User: The target is an (S)-ureidoglycine aminohydrolase cupin domain-containing protein from Actinomycetota.

Target sequence: MSNIVRIDTKAELPADPDAPGEYCVTPFFGENEKFFAGIWSADPHSQDFDEYPMDEVCVVLAGKITLTEPGKSPEVFTTGDVFGIKRGTPVNWTQDPGTRKIFVILES

Starting minibinder: SVEEVLRDLSNGPLSNRIRRIVRRIAEEAGFSEEEIRAVLGDPLAIARAYLAFRALPDPREAIIEVIRAALEARRRQ

Folding the sequences together gives this model.
């Protein structure tokens, strides 16, 4: 197997049977599996995080993601925008229909 | 705490990744498909697996114990 992995930004994303309305592939993971990357999409939703669970960089491929920290103005990210969220951040995540992203995650 | 993780780990690529890791470990350890599906559908088990994954450089044995504990709790019901 090659150690160079293509992440297809146009890949058809399988539905997640344990999380209705979510679609995800994770073609890349590092040697210890705590560094991983892929493509994610989900139905429009809003979710409050008390502590964002991981360091994550997102590249927005389509749609809109709005991130709001307590007491701060919303930050809006659309196609072509790139953002990072530090683990532990209290934040609301809201996304519009048709939102699709690259994610790159380092856990721990 | 597990309760905080349950709330924060409800959606997203991390939750998806943890479920895939749990499935792989469970298959390699010889659990049945019925047992695997039961664990994958148990949010508490997934949260505990995530905590093991976060805390340990090699969480395999800890995740096996999470799987066993979840299945034992279900048998008591």
């Amino acid at each position: 197997m090659s150690n160079i992995v293509r992440i297809d930004t146009k890949a058809e994303l399988p539905a997640d049977p344990d999380a209705p309305g979510e679609y995800c592939v994770t073609p890349f993971f590092g040697e210890n599996e705590k560094f991983f990357a892929g493509i994610w999409s989900a139905d429009p939703h809003s979710q409050d995080f008390d502590e964002y669970p991981m360091d994550e960089v997102c590249v927005v491929l389509a749609g809109k993601i709005t991130l709001t920290e307590p007491g701060k103005s919303p930050e809006v990210f659309t196609t072509g925008d790139v953002f990072g969220i530090k683990r532990g951040t209290p934040v609301n995540w809201t996304q519009d229909p048709g939102t699709r992203k690259i994610f790159v995650i380092l856990e721990s | 705490s597990v309760e905080e993780v349950l709330r924060d780990l409800s959606n997203g690529p991390l939750s998806n990744r943890i479920r895939r890791i749990v499935r792989r470990i469970a298959e390699e350890a010889g659990f049945s498909e019925e047992e695997i599906r039961a664990v994958l559908g148990d949010p508490l088990a997934i949260a505990r697996a995530y905590l093991a994954f976060r805390a340990l450089p090699d969480p395999r044995e800890a995740i096996i114990e999470v799987i066993r504990a979840a299945l034992e709790a279900r048998r008591r019901q």

All structures and binding effects here are model predictions, so experiments might show something different.

How does the binder mutation N11F fare?

Model: Predicted affinity is about the same, so the starting design remains the baseline. In this loop, phenylalanine keeps asparagine's contact with target E22 and trades a hydrogen bond to Q47 for packing against W40, A42 and H45. The gains and loss may cancel.

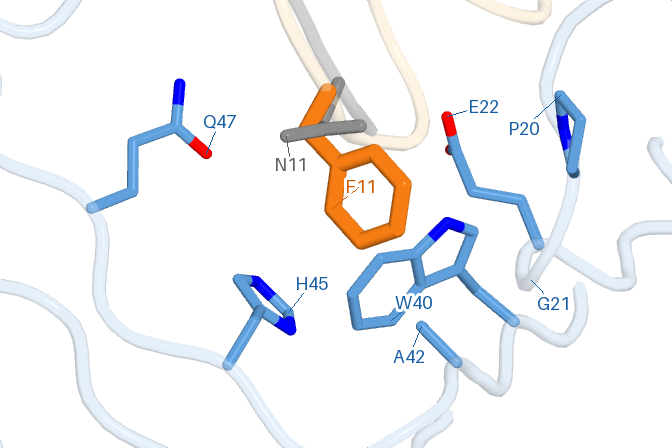
N11F near target E22, W40, H45 and Q47, with the old side chain gray, the new one orange and target residues blue. Here and below, any dashes link polar atoms that lie close in one sampled model; the description keeps to bonds found in a majority of the models.

User: What about R7Y+R54W?

Model: This candidate is less likely to bind, by the model. Originally, R7 in helix 1 forms a salt bridge with target D50, and R54 in helix 4 lies near target R87. The variant has no reliable placement, and neither mutation can be blamed individually.

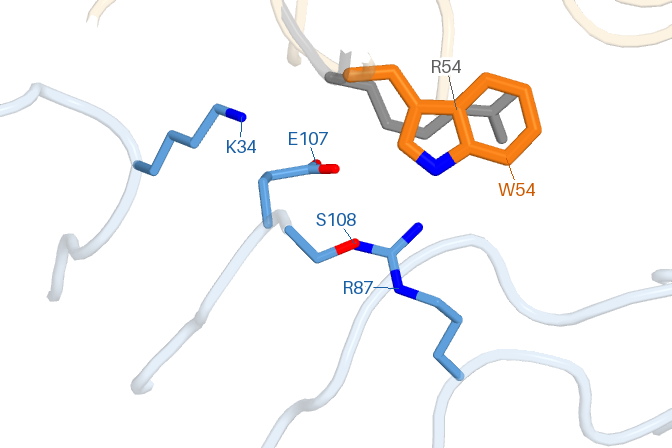
R54W beside target K34, R87 and E107.

User: And R54D alone?

Model: Predicted affinity is lower. An acid might seem a better neighbor for the target's positive R87, but its negative E107 is also nearby. With the pose uncertain, repulsion is only a possible explanation.

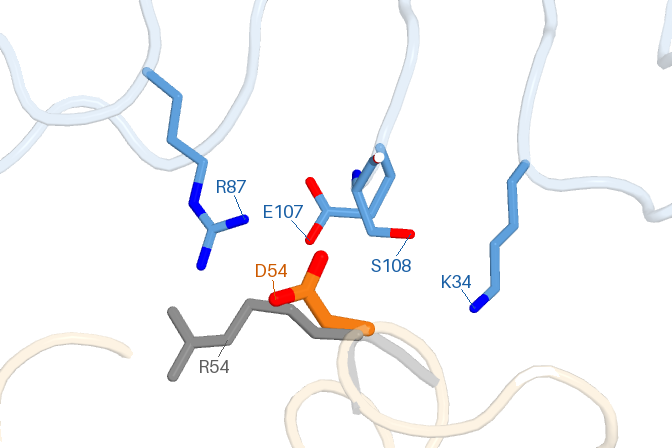
R54D laid onto the earlier design's pose, near target R87 and E107.

User: What does L56W do?

Model: It leaves predicted affinity essentially unchanged. Both loop residues hydrogen-bond to target K34 through their backbone, so the side chain probably matters little.

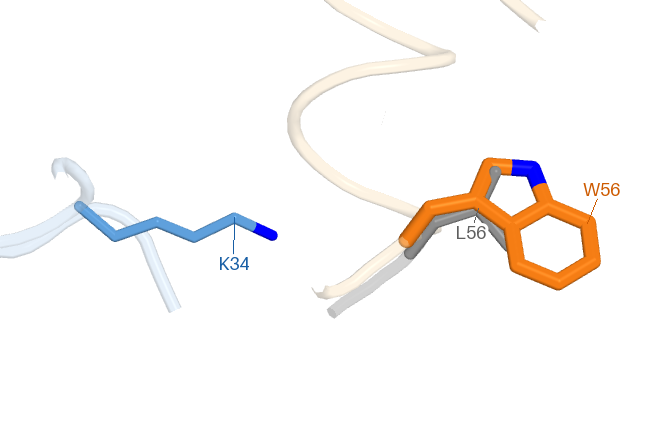
L56W next to target K34.

User: How about N16Y, in helix 2?

Model: By the model, binding is less likely. Asparagine hydrogen-bonds to target D16 and rests against C24. Tyrosine may be too bulky there, though the variant cannot be placed confidently.

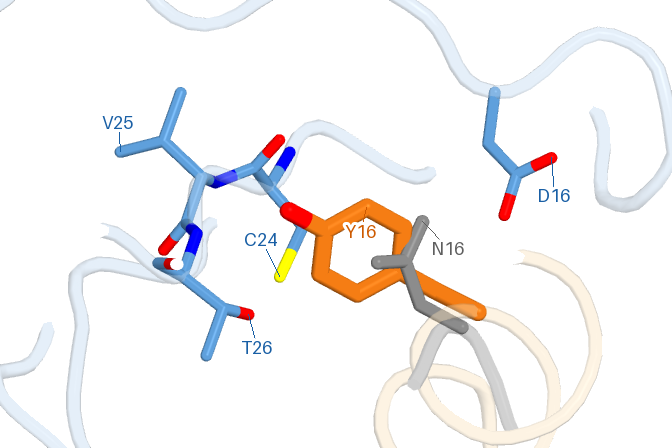
N16Y laid onto the earlier design's pose, near target D16, C24 and T26.

User: What happens with Y50H, in helix 4?

Model: Predicted affinity is higher, and this becomes the baseline. Histidine keeps tyrosine's hydrogen bond and packing with target E107 but drops the bond to the P53 backbone. Binder L14 and R17 now reach target E107, and binder I21 meets target E33, while binder D8 and N11 lose some contacts. The smaller ring may let helix 2 settle closer.

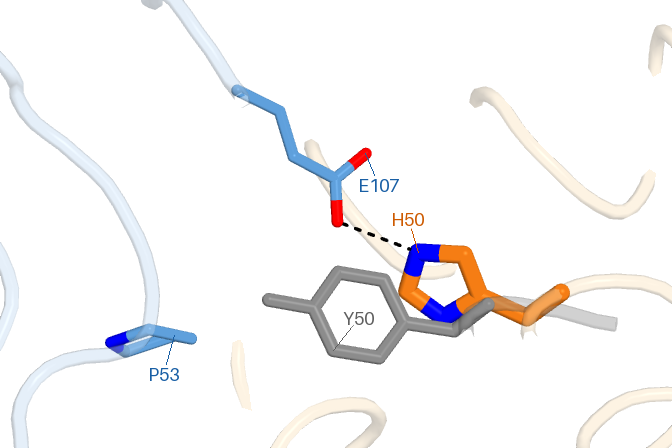
Y50H with target P53 and E107.

User: On that baseline, what about N11H+R24A?

Model: The pair lowers predicted affinity. Binder position 11 shifts from target Y52 and M54 to E22 and Q47, while alanine in helix 2 removes R24's salt bridge to target E33. Losing that bridge is a plausible cause, but the two effects are not separated.

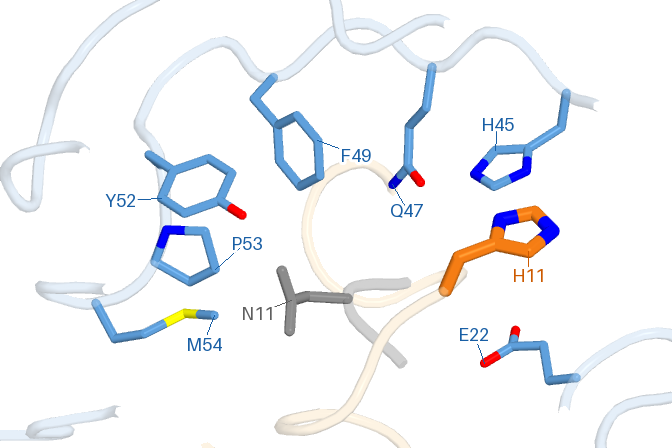
N11H among target E22, Q47, Y52 and M54.

User: And G12T, in the loop before helix 2?

Model: This candidate is far more likely to bind, by the model, and is carried forward. Glycine only grazes target E22 and W40, whereas threonine rests against F49. Neighboring binder N11 also gains contacts with target E22 and H45. The branched side chain probably fills space and steadies the loop.

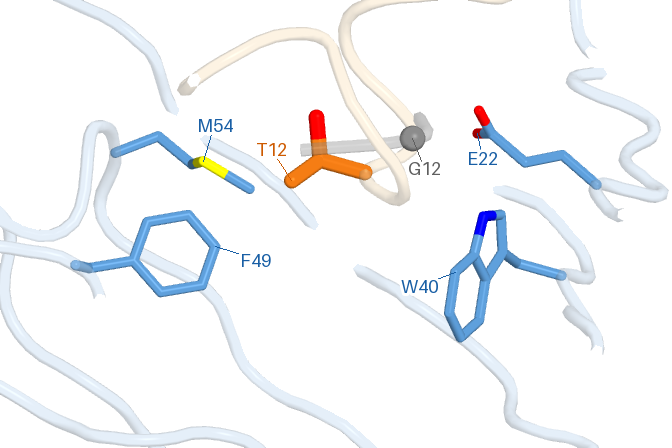
G12T near target E22, W40 and F49.

User: What if H50Y restores the tyrosine?

Model: Predicted affinity drops, so histidine stays. Tyrosine regains its hydrogen bond to the backbone of target P53, but the bond to E107 goes. Histidine is thus preferred both with and without G12T.

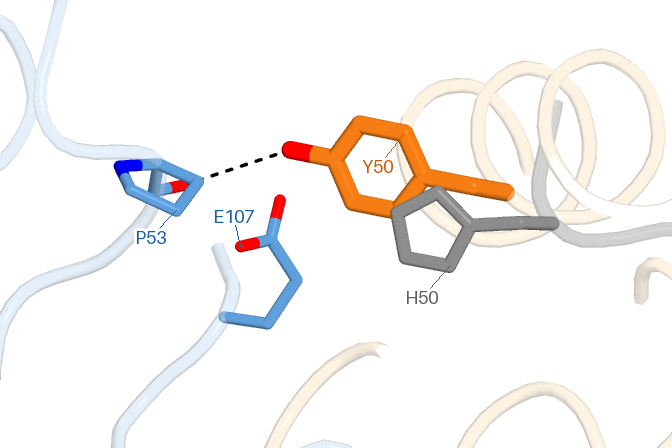
H50Y beside target P53 and E107.

User: How does R54N fare?

Model: Binding is far less likely, by the model. In this baseline, R54 lies against target E107 and forms a salt bridge with it. Short, neutral asparagine cannot supply that charge pairing, which may explain the loss, although its own pose is unresolved.

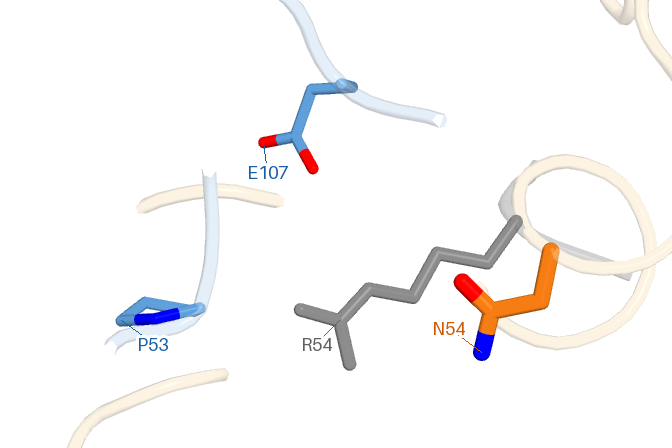
R54N near target P53 and E107.

User: What about G41K, in helix 3?

Model: Predicted affinity is lower. Lysine, like glycine, hardly reaches target D18, and binder R37 loses its salt bridge to that residue. The added charge seems to disturb an existing pairing without making its own.

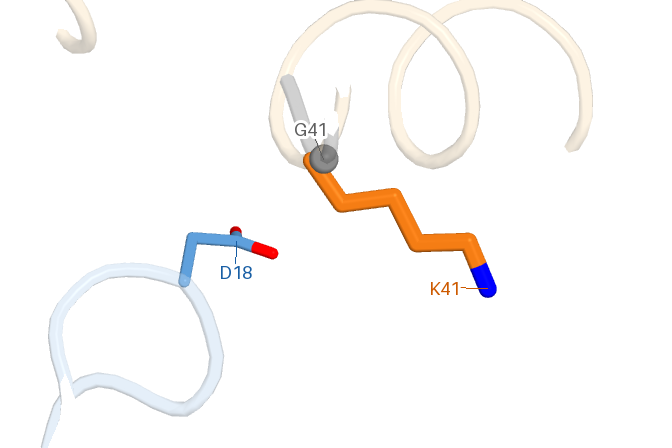
G41K with target D18.

User: And R24H?

Model: The model makes this candidate much less likely to bind. Arginine's salt bridge to target E33 disappears, and histidine finds no lasting contact. Together with the earlier candidate containing R24A, this suggests the position needs length and positive charge.

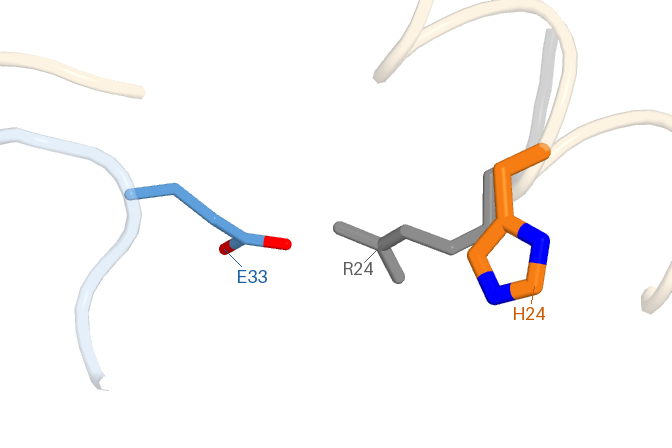
R24H near target E33.

User: What does N11G do?

Model: It lowers predicted affinity. The backbone hydrogen bond to target E22 survives, but packing against E22 and H45 is lost. Glycine may also make the loop too flexible.

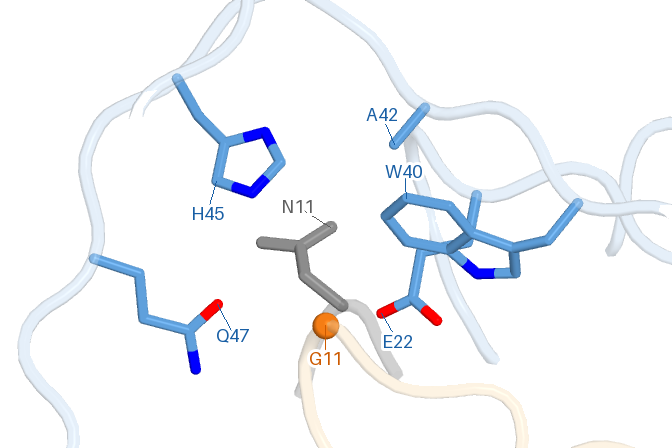
N11G beside target E22, H45 and Q47.

User: How about L6A+R17H?

Model: Predicted affinity rises, making this the baseline. Position 6, in helix 1, has no persistent target contact either way. In helix 2, histidine keeps arginine's contact with target F36 and its hydrogen bond to the E33 backbone, but gives up F29 and the salt bridge to E107. Binder D8 gains contacts with target F49 and D50. These shifts do not clearly explain the gain, and neither mutation can take the credit alone.

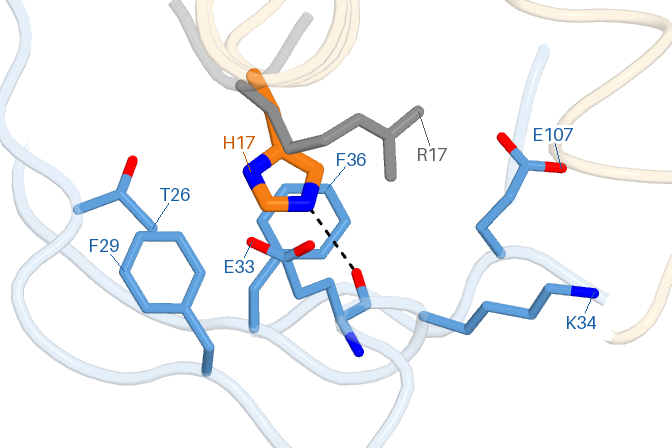
R17H among target F29, E33, F36 and E107.

User: What happens with R19Y+L40F?

Model: Predicted affinity is far lower. In the baseline, R19 in helix 2 forms a salt bridge with target D16 and leans on D18, which binder L40 in helix 3 only brushes. Removing a positive charge from this acidic patch may be costly, but the variant has no dependable pose, and either mutation could contribute.

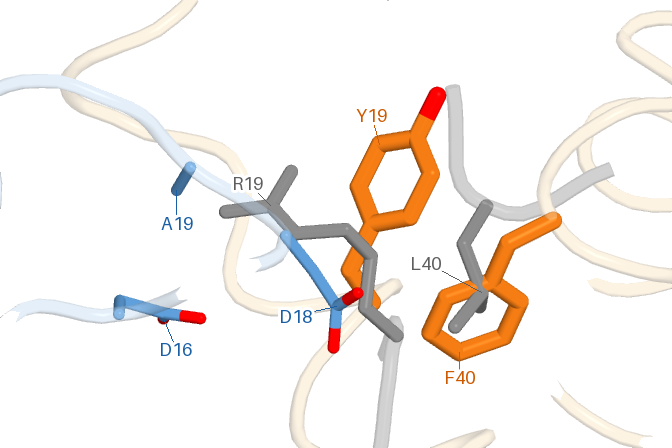
R19Y+L40F near target D16, D18 and A19.

User: And L40Y by itself?

Model: It is less likely to bind, by the model. Tyrosine makes fuller contact with target D18 than leucine does, but binder P13 loses target K101 and binder N16 loses target C24. The larger ring may nudge helix 2 out of place.

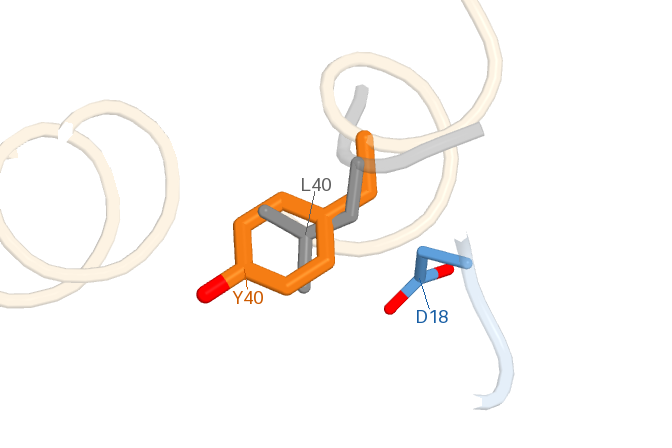
L40Y next to target D18.

User: What about L9I+N11K?

Model: There is little change in predicted affinity, and the baseline stands. At the end of helix 1, isoleucine sits against target P53 as leucine does. Lysine preserves the contacts with target E22 and H45 but loses the hydrogen bond to Q47, while binder S10 gains one there, perhaps compensating.

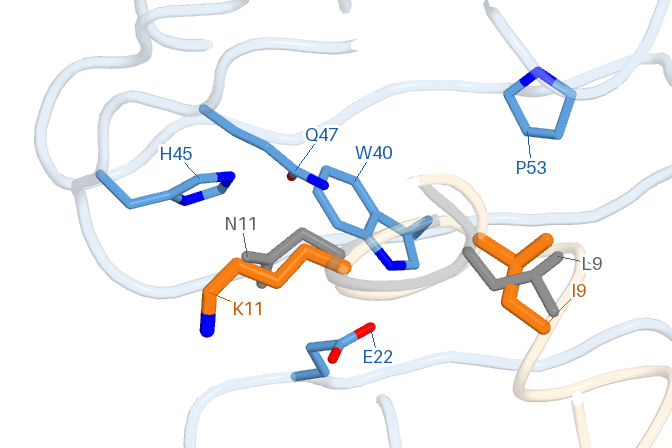
L9I+N11K with target E22, H45, Q47 and P53.

User: How does N11F+H50D fare?

Model: By the model, it is about as likely to bind as the baseline, which is kept. Phenylalanine again exchanges the bond to target Q47 for contact with W40 and A42. Aspartate replaces histidine's hydrogen bond to target E107 with a like charge nearby. Added packing might offset that repulsion, or position 50 may simply tolerate a small residue.

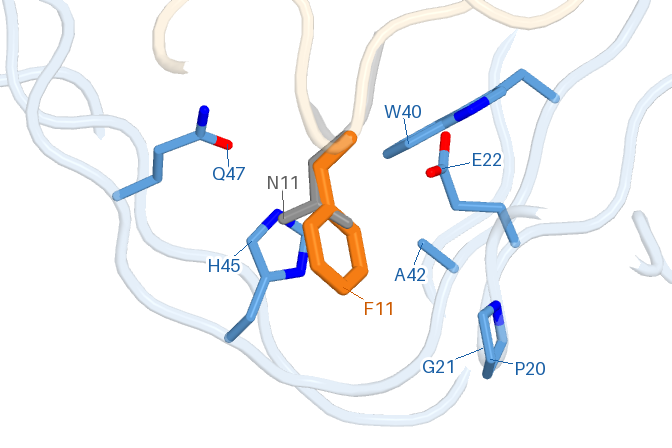
N11F among target E22, W40, A42 and H45.

User: Which design is best overall?

Model: The one carrying L6A+G12T+R17H+Y50H, which has a confidently modelled interface and far higher predicted affinity than the start.

Its sequence: SVEEVARDLSNTPLSNHIRRIVRRIAEEAGFSEEEIRAVLGDPLAIARAHLAFRALPDPREAIIEVIRAALEARRRQ

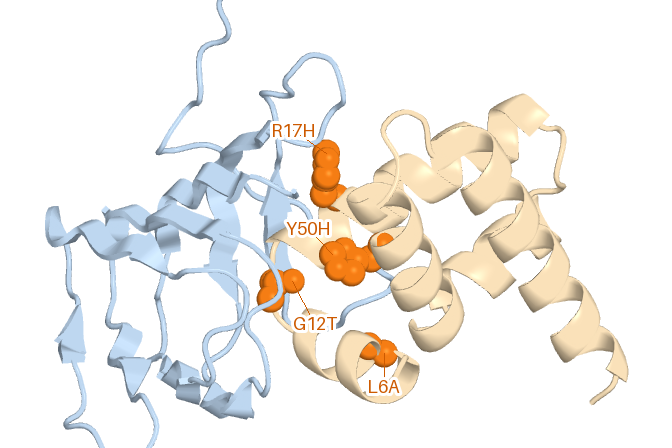
The final complex, with the target pale blue, the binder pale orange and side chains that differ from the start as orange spheres.

User: What does this target want from a binder?

Model: The predictions favor a compact, largely nonpolar center: binder T12 against target F49, binder P13 against target W40, F103 and I105, and binder L14 against target F36, P53 and M54. Of these, only position 12 is varied, and threonine far outranks glycine. Around that center they favor arginines, with binder R19 at target D16, binder R24 at target E33 and binder R54 beside target E107.

Elsewhere on the binder, they prefer asparagine to tyrosine at 16 and histidine to tyrosine at 50, while histidine at 17 is supported only together with L6A. Position 11 accepts asparagine, phenylalanine or, alongside L9I, lysine, and position 56 appears to work through its backbone. The predictions argue against glycine at 11, lysine at 41, aromatic rings at 40 and replacing the arginines at 19, 24 or 54, with the clearest evidence for the latter two.